Target, a putative signal transduction protein from Gammaproteobacteria: MLTTLIYRSHIRDDEPVKKIEEMVSIANRRNMRSDVTGILLFNGSHFFQLLEGPEEQVQMIYWAICQDPRHYNIVELLCDYAPARRFGKAGMELFDLRLHERDDVLQAVFDKGTSNFS

Starting design, a 93-residue helical minibinder: SVSEEQISRFLEVLELIAERLPQMFEEIEELEEEGEFSEEEIREMRDELKDEFYNFRDIVILGGKYAFGLFSPRRKRRFRNIARQVEELERSL

Predicted complex (target, then binder):
């Protein structure tokens, strides 16, 4: 039975960009071994993370994340049954919005192409 | 470059979170009415959820600023709905 779990957490201060990429790589391999897939949204201080997969595997991985000293203030947002896999790209797919803020060339390109959402 | 599939997954996650957050504030209101938690405990729950909301709002704003022009017309409408939900929730806080 598939479960979708979404939670929010904070990263410990002073984590470098390189450590975030390493953390995602490790999570990707761990999750794939357990038939779990996921998405990670990062704004520079907070993670919004989605895990999707067999209920027992999702719960085991979530428990391990709750024990990980690199995260704190973990808040579960959603835990619900999924009739089919919706987020099956990778064990962990990162959307790091911090990198967009740091890349002025990419920001200039996207800024010219958008009407803000008003 | 950003693919159509990445945009679709990004929007779907935003939609799930945007739908859930108002429900969580409503759940705190229900707990407050039940009276099983102190006023301080309720305030702490609400303050934590407000922090969570503002961090989600930042993700929506950044996503719109950097990627909105890449969205199809249908995806622009989906994103505007997300932004409206965020604005409505913010006004109620």
């Amino acid at each position: 039975m598939l479960t979708t779990l979404i939670y929010r957490s904070h990263i410990r201060d002073d984590e470098p960009v390189k450590k975030i990429e390493e953390m995602v790589s490790i999570a990707n391999r761990r999750n794939m071994r357990s038939d779990v897939t996921g998405i990670l949204l990062f704004n520079g201080s907070h993670f919004f993370q989605l895990l999707e997969g067999p209920e027992e595997q999702v719960q085991m991985i979530y428990w391990a994340i709750c024990q990980d000293p690199r995260h704190y203030n973990i808040v579960e947002l959603l835990c619900d049954y999924a009739p089919a896999r919706r987020f099956g790209k990778a064990g962990m797919e990162l959307f790091d919005l911090r990198l967009h803020e740091r890349d002025d060339v990419l920001q200039a390109v996207f800024d010219k192409g958008t009407s803000n959402f008003s | 470059s950003v693919s159509e599939e990445q945009i679709s997954r990004f929007l779907e996650v935003l939609e799930l979170i945007a739908e859930r957050l108002p429900q969580m504030f409503e759940e705190i209101e229900e707990l407050e009415e039940e009276g099983e938690f102190s006023e301080e405990e309720i305030r702490e729950m609400r303050d934590e959820l407000k922090d969570e909301f503002y961090n989600f709002r930042d993700i929506v704003i950044l996503g719109g600023k950097y990627a909105f022009g890449l969205f199809s017309p249908r995806r622009k409408r989906r994103f505007r709905n997300i932004a409206r939900q965020v604005e409505e929730l913010e006004r109620s806080l």

The site is a largely hydrophobic face of the target's β-strands, including I6, I39, L41, F48, V75, L77 and F95. Target R8, H46 and E93 add polar groups, and loops contribute R86, F87 and L97. Binder helices 1 and 2 cover this surface, while helix 3 reaches target F117. All structures and binding effects described here come from computation rather than experiment. Each trial modifies the current lead, initially the starting design.

## Trial 1: D51->F

D51->F is predicted to weaken binding. On helix 2, D51 only grazes target R8, H10 and H46, and with phenylalanine there the binder cannot be placed reliably. These polar, partly basic neighbours probably suit a small acid better than an aromatic ring.

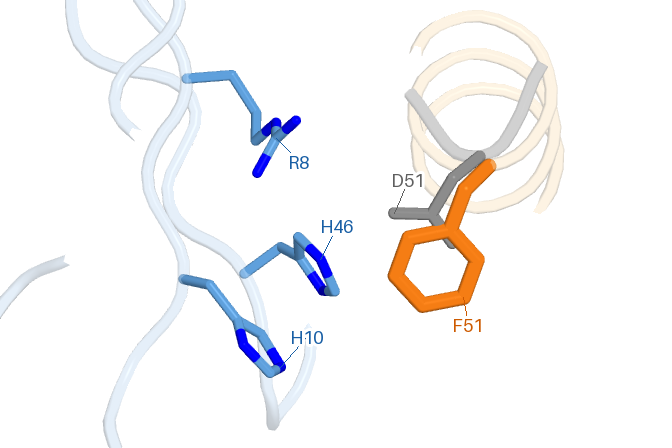
D51->F near target R8, H10 and H46, with the old side chain in gray, the new one in orange and target residues in blue. These views use one predicted model apiece and draw its polar contacts as dashes; the text goes by what most predictions agree on, which may be fewer bonds.

## Trial 2: F56->H

Predicted binding by the F56->H variant trails that of the current lead. Binder F56, on helix 2, rests against target F48, whereas the variant has no well-defined bound position. The more polar histidine ring is likely a poor partner for this hydrophobic patch.

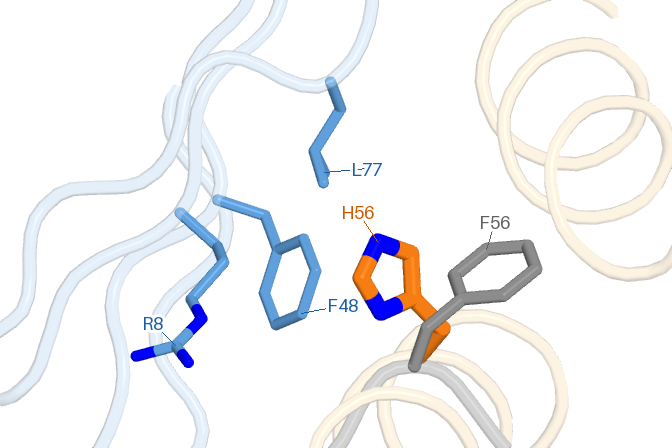
F56->H with target R8, F48 and L77.

## Trial 3: Y66->S

The binder with Y66->S roughly matches the current lead in predicted binding and is not retained. Like the helix 2 tyrosine it replaces, serine touches target H100, and it adds a hydrogen bond to the backbone of target L97. Elsewhere, binder F10 gains contact with target L97 and binder E52 loses target F48. The aromatic ring appears dispensable.

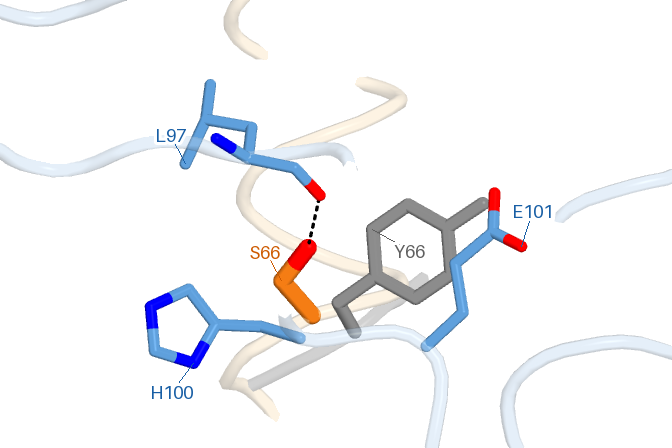
Y66->S with target L97, H100 and E101, the old binder overlaid on the new pose.

## Trial 4: Y66->M

The Y66->M variant is expected to bind the target worse than the current lead. Y66 lies against target H100, but the methionine complex is too uncertain to assign contacts. Since serine is tolerated, losing a polar group beside this loop may matter more than losing the ring.

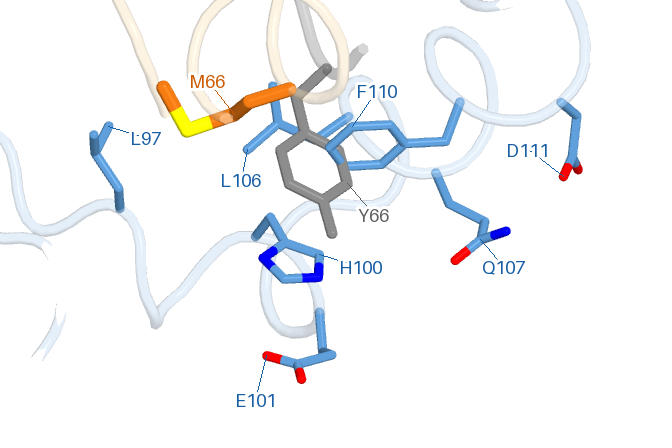
Y66->M with target residues including L97, H100 and F110.

## Trial 5: L14->F

L14->F weakens modelled binding. L14, on helix 1, makes only marginal contact with target L41, and the variant yields no dependable complex. A larger ring might disturb packing around the helix, though the contacts do not establish a cause.

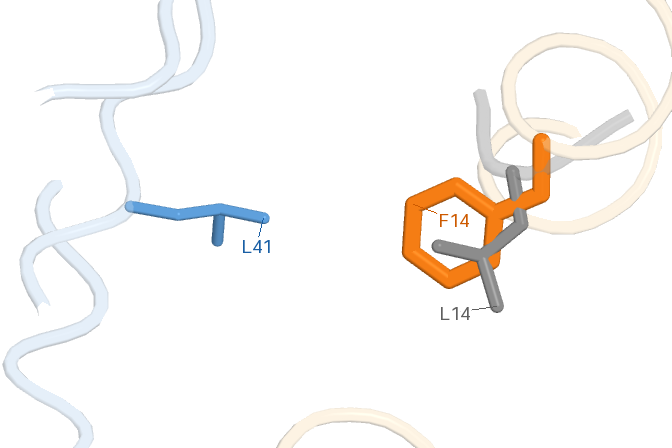
L14->F beside target L41.

## Trial 6: A67->Y

Predicted binding by the A67->Y variant far surpasses that of the current lead. A67, on helix 2, has no persistent target contact, whereas tyrosine reaches target F95 and L97. Binder F10, D58 and I61 also gain contacts with target L97, F110 and G113, respectively, while binder Y66 loses target H100. The ring probably covers hydrophobic surface that alanine is too short to reach. The mutation is carried forward.

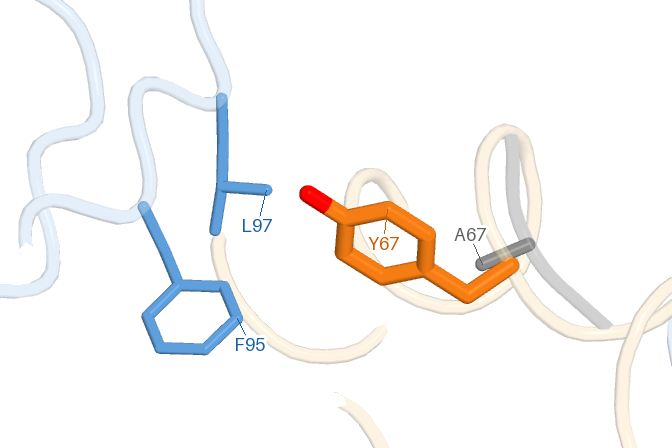
A67->Y with target F95 and L97, the old binder overlaid on the new pose.

## Trial 7: L14->Y

The binder with L14->Y is predicted to underperform the current lead by a wide margin. Leucine again just brushes target L41, and the variant cannot be positioned with confidence. Both aromatic replacements fare poorly, which suggests limited room here despite the slight target contact.

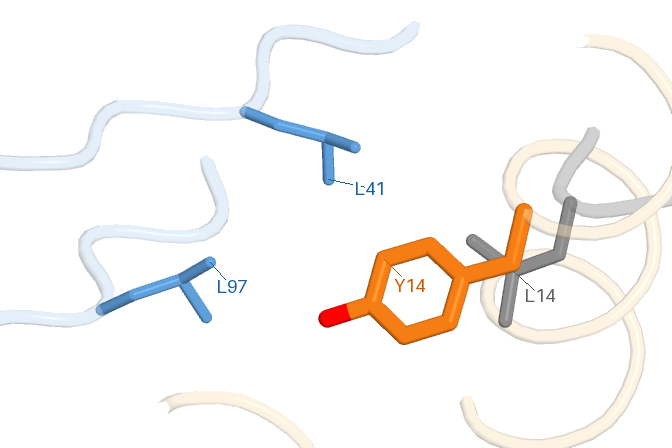
L14->Y with target L41 and L97.

## Trial 8: R80->Y

The R80->Y variant is expected to bind about as well as the current lead, which stays in place. On helix 3, R80 hydrogen-bonds to the backbone of target F117, while tyrosine scarcely reaches target T114. Nearby, binder R57 replaces D58 and L62 against target F110, binder I61 moves from target G113 to L106, and binder F68 meets target T114. These gains and losses may offset one another.

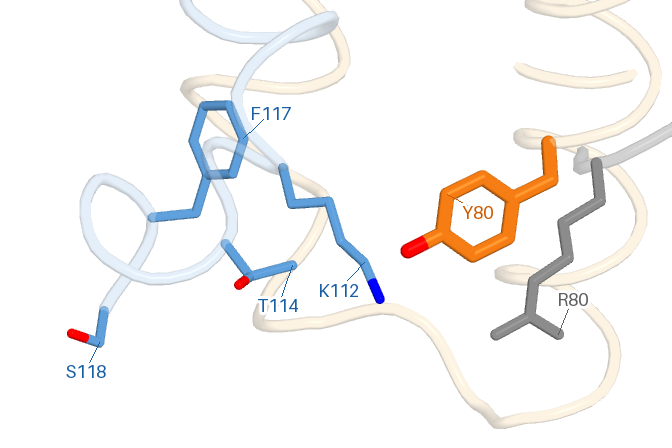
R80->Y with target K112, T114, F117 and S118.

## Trial 9: F10->Q

F10->Q greatly weakens predicted binding. From helix 1, F10 nestles against target L41, F95 and L97, and no reliable binding mode emerges with glutamine. A polar amide presumably cannot replace the broad nonpolar surface that the ring offers this cluster.

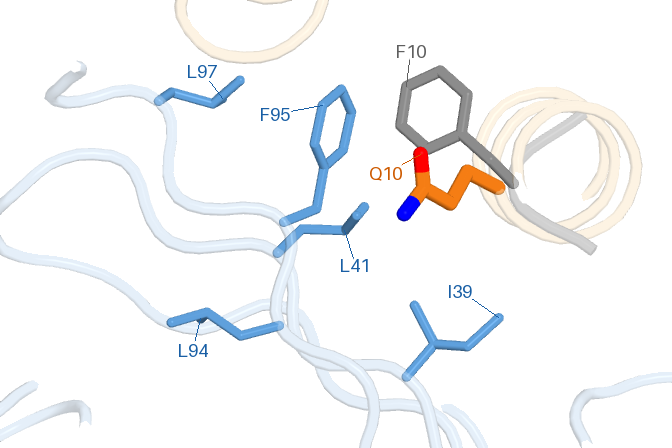
F10->Q with target residues including L41, F95 and L97.

## Trial 10: Y66->K

Computed binding by the Y66->K variant surpasses that of the current lead. With Y67 in place, binder Y66 lies along target L97, R98 and L99 and hydrogen-bonds to the R98 backbone. Lysine bonds instead to the backbone of target D96. Binder D58 gains a hydrogen bond to target N43 and binder R80 touches target S118, while binder K65 loses target L99 and V109.

Together with the serine and methionine results, this suggests that position 66 suits a side chain able to hydrogen-bond to the loop backbone, although those variants lack Y67. The benefit of lysine may also come partly from the neighbouring adjustments. Y66->K joins A67->Y in the current lead.

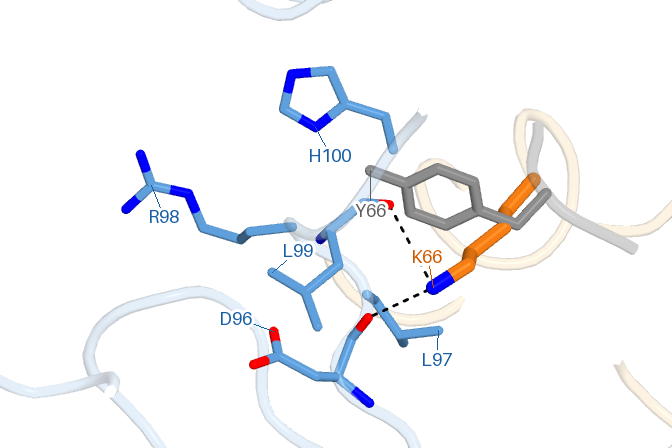
Y66->K with target residues D96 through H100.

## Trial 11: K65->R

The binder with K65->R approximately matches the current lead in modelled binding and is not kept. K65, on helix 2, only skims target F117. Arginine hydrogen-bonds to target Q107 and lies against both it and target F110. The contacts do not explain why these additions bring no clear benefit.

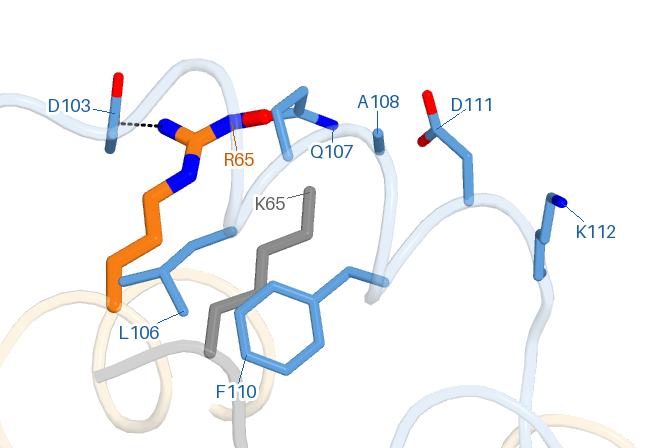
K65->R with target residues including Q107, F110 and D111.

## Trial 12: V13->Y

The V13->Y variant is predicted to bind worse than the current lead. V13, on helix 1, sits against target I39 and F87. Tyrosine leaves F87, contacts target I6, I39, L41, F48 and L50, and hydrogen-bonds to the backbone of target F48, Q49 and L50. Binder R9 also gains target K89. Fitting a bulky ring and burying its hydroxyl against the strands may cost more than these contacts return.

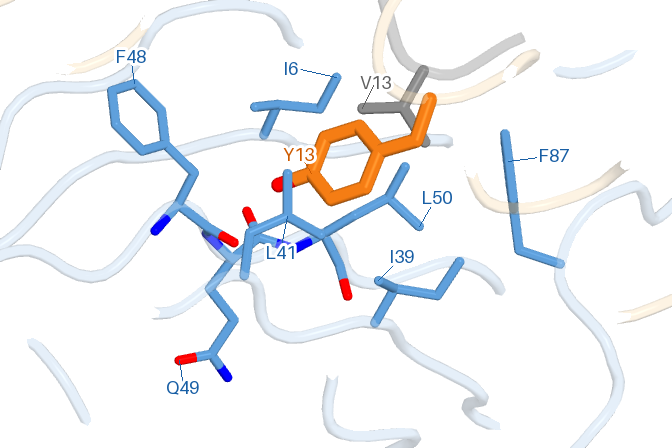
V13->Y with target residues including I39, F48, L50 and F87.

## Trial 13: I59->R

I59->R sharply weakens computed binding. I59, on helix 2, fits among target L41, F42, N43, F48 and L97. Arginine keeps most of these neighbours and hydrogen-bonds to the backbone of target H46, but forms no salt bridge. Binder D58 and L62 lose target N43, and binder R80 loses target S118, although binder R9 and K65 gain target K89 and V109, respectively. The likely penalty is an unpaired charge in a mostly hydrophobic pocket.

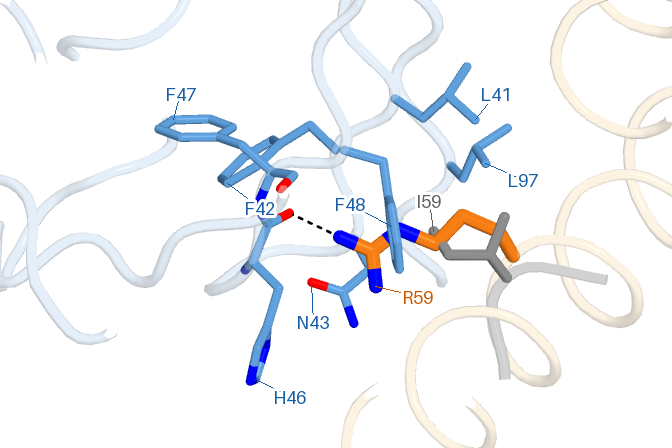
I59->R with target residues including L41, N43, H46, F48 and L97.

## Trial 14: E52->V

Predicted binding by the E52->V variant exceeds that of the current lead. E52, on helix 2, touches target R8 and V75 and forms a salt bridge with R8. Valine gives up the bridge but keeps both neighbours and adds target F48 and L77. Binder N55 now hydrogen-bonds to target R8, and binder E48 meets target V75. Hydrophobic packing appears to be worth more here than the charge pair, perhaps because R8 finds other polar partners. The mutation is carried forward.

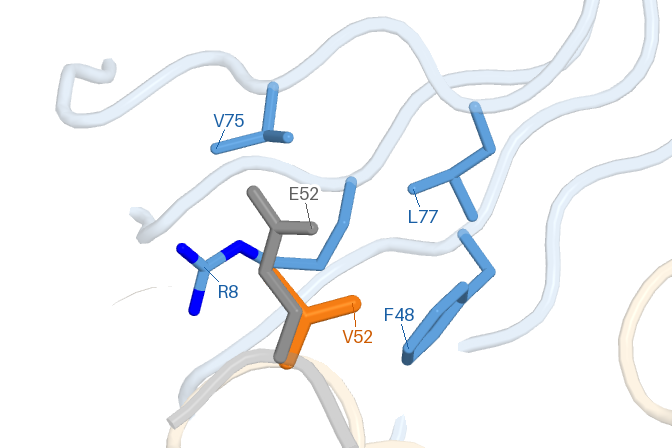
E52->V with target R8, F48, V75 and L77.

## Trial 15: F56->V

The F56->V variant is expected to bind the target about equally well, and the current lead stands. Valine preserves the contact that phenylalanine makes with target F48, while binder V52 loses that residue and binder R9 gains target K89. Set beside the histidine result on the starting design, this suggests that nonpolar character matters more than ring shape at position 56.

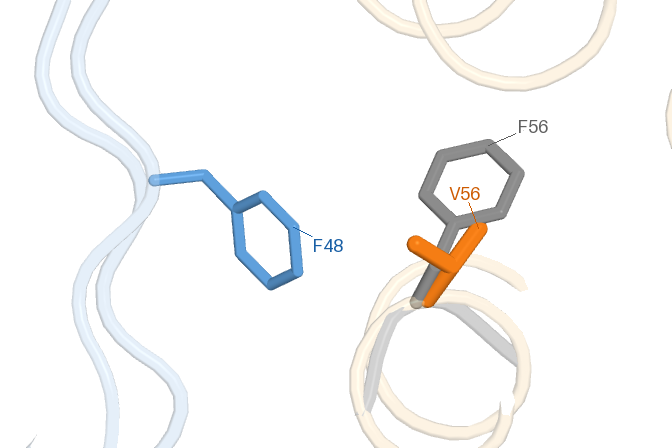
F56->V beside target F48.

## Trial 16: R20->K

R20->K has essentially no effect on predicted binding and is not retained. Both side chains reach from helix 1 to target L77, but only arginine hydrogen-bonds to its backbone. That bond seems to contribute little as long as the packing remains.

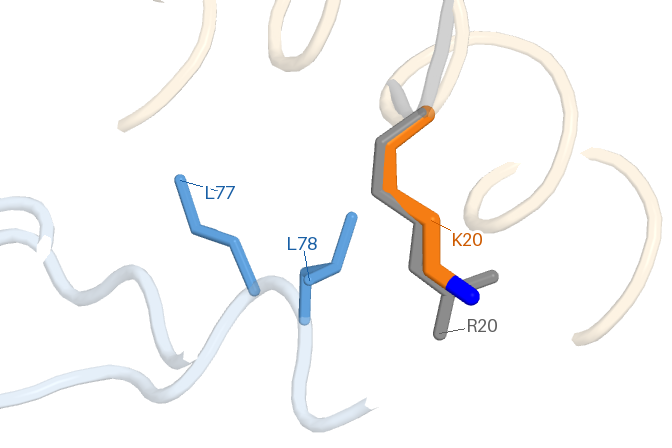
R20->K with target L77 and L78.

## Final design and site preferences

The best design carries E52->V/Y66->K/A67->Y and is predicted to bind far better than the starting design, with a confidently modelled interface.

Final sequence: SVSEEQISRFLEVLELIAERLPQMFEEIEELEEEGEFSEEEIREMRDELKDVFYNFRDIVILGGKKYFGLFSPRRKRRFRNIARQVEELERSL

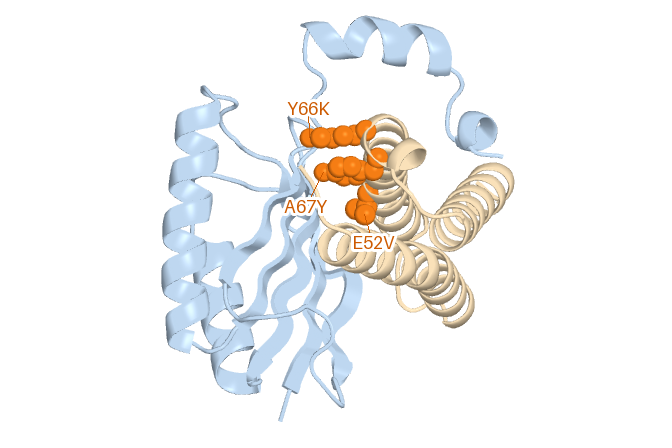
The final complex, with the target in pale blue, the binder in pale orange and the E52->V/Y66->K/A67->Y side chains as orange spheres.

The predictions favor a hydrophobic centre built from binder helices 1 and 2. Aromatic F10 and Y67 cover target F95 and L97, and I59 occupies the pocket lined by target L41 and F48. Compact valines suit binder position 13, against target I39 and F87, and position 52, against target V75 and L77. Binder position 56 accepts either phenylalanine or valine opposite target F48.

Around this centre, the predictions favor polar side chains. Binder K66 bonds to the backbone of target D96, and binder D51 pairs with target R8 in the final model. Binder R9 and E12 form salt bridges with target E93 and R86, respectively, though no trial tests their importance. Binder positions 20, 65 and 80 tolerate the replacements tried.

The modelled results argue against polar or charged side chains at binder positions 10, 56 and 59, aromatic rings at 13, 14 and 51, and methionine at 66. They favor added bulk where it reaches uncovered hydrophobic surface, as at position 67, and otherwise a side chain whose size and polarity match its surroundings.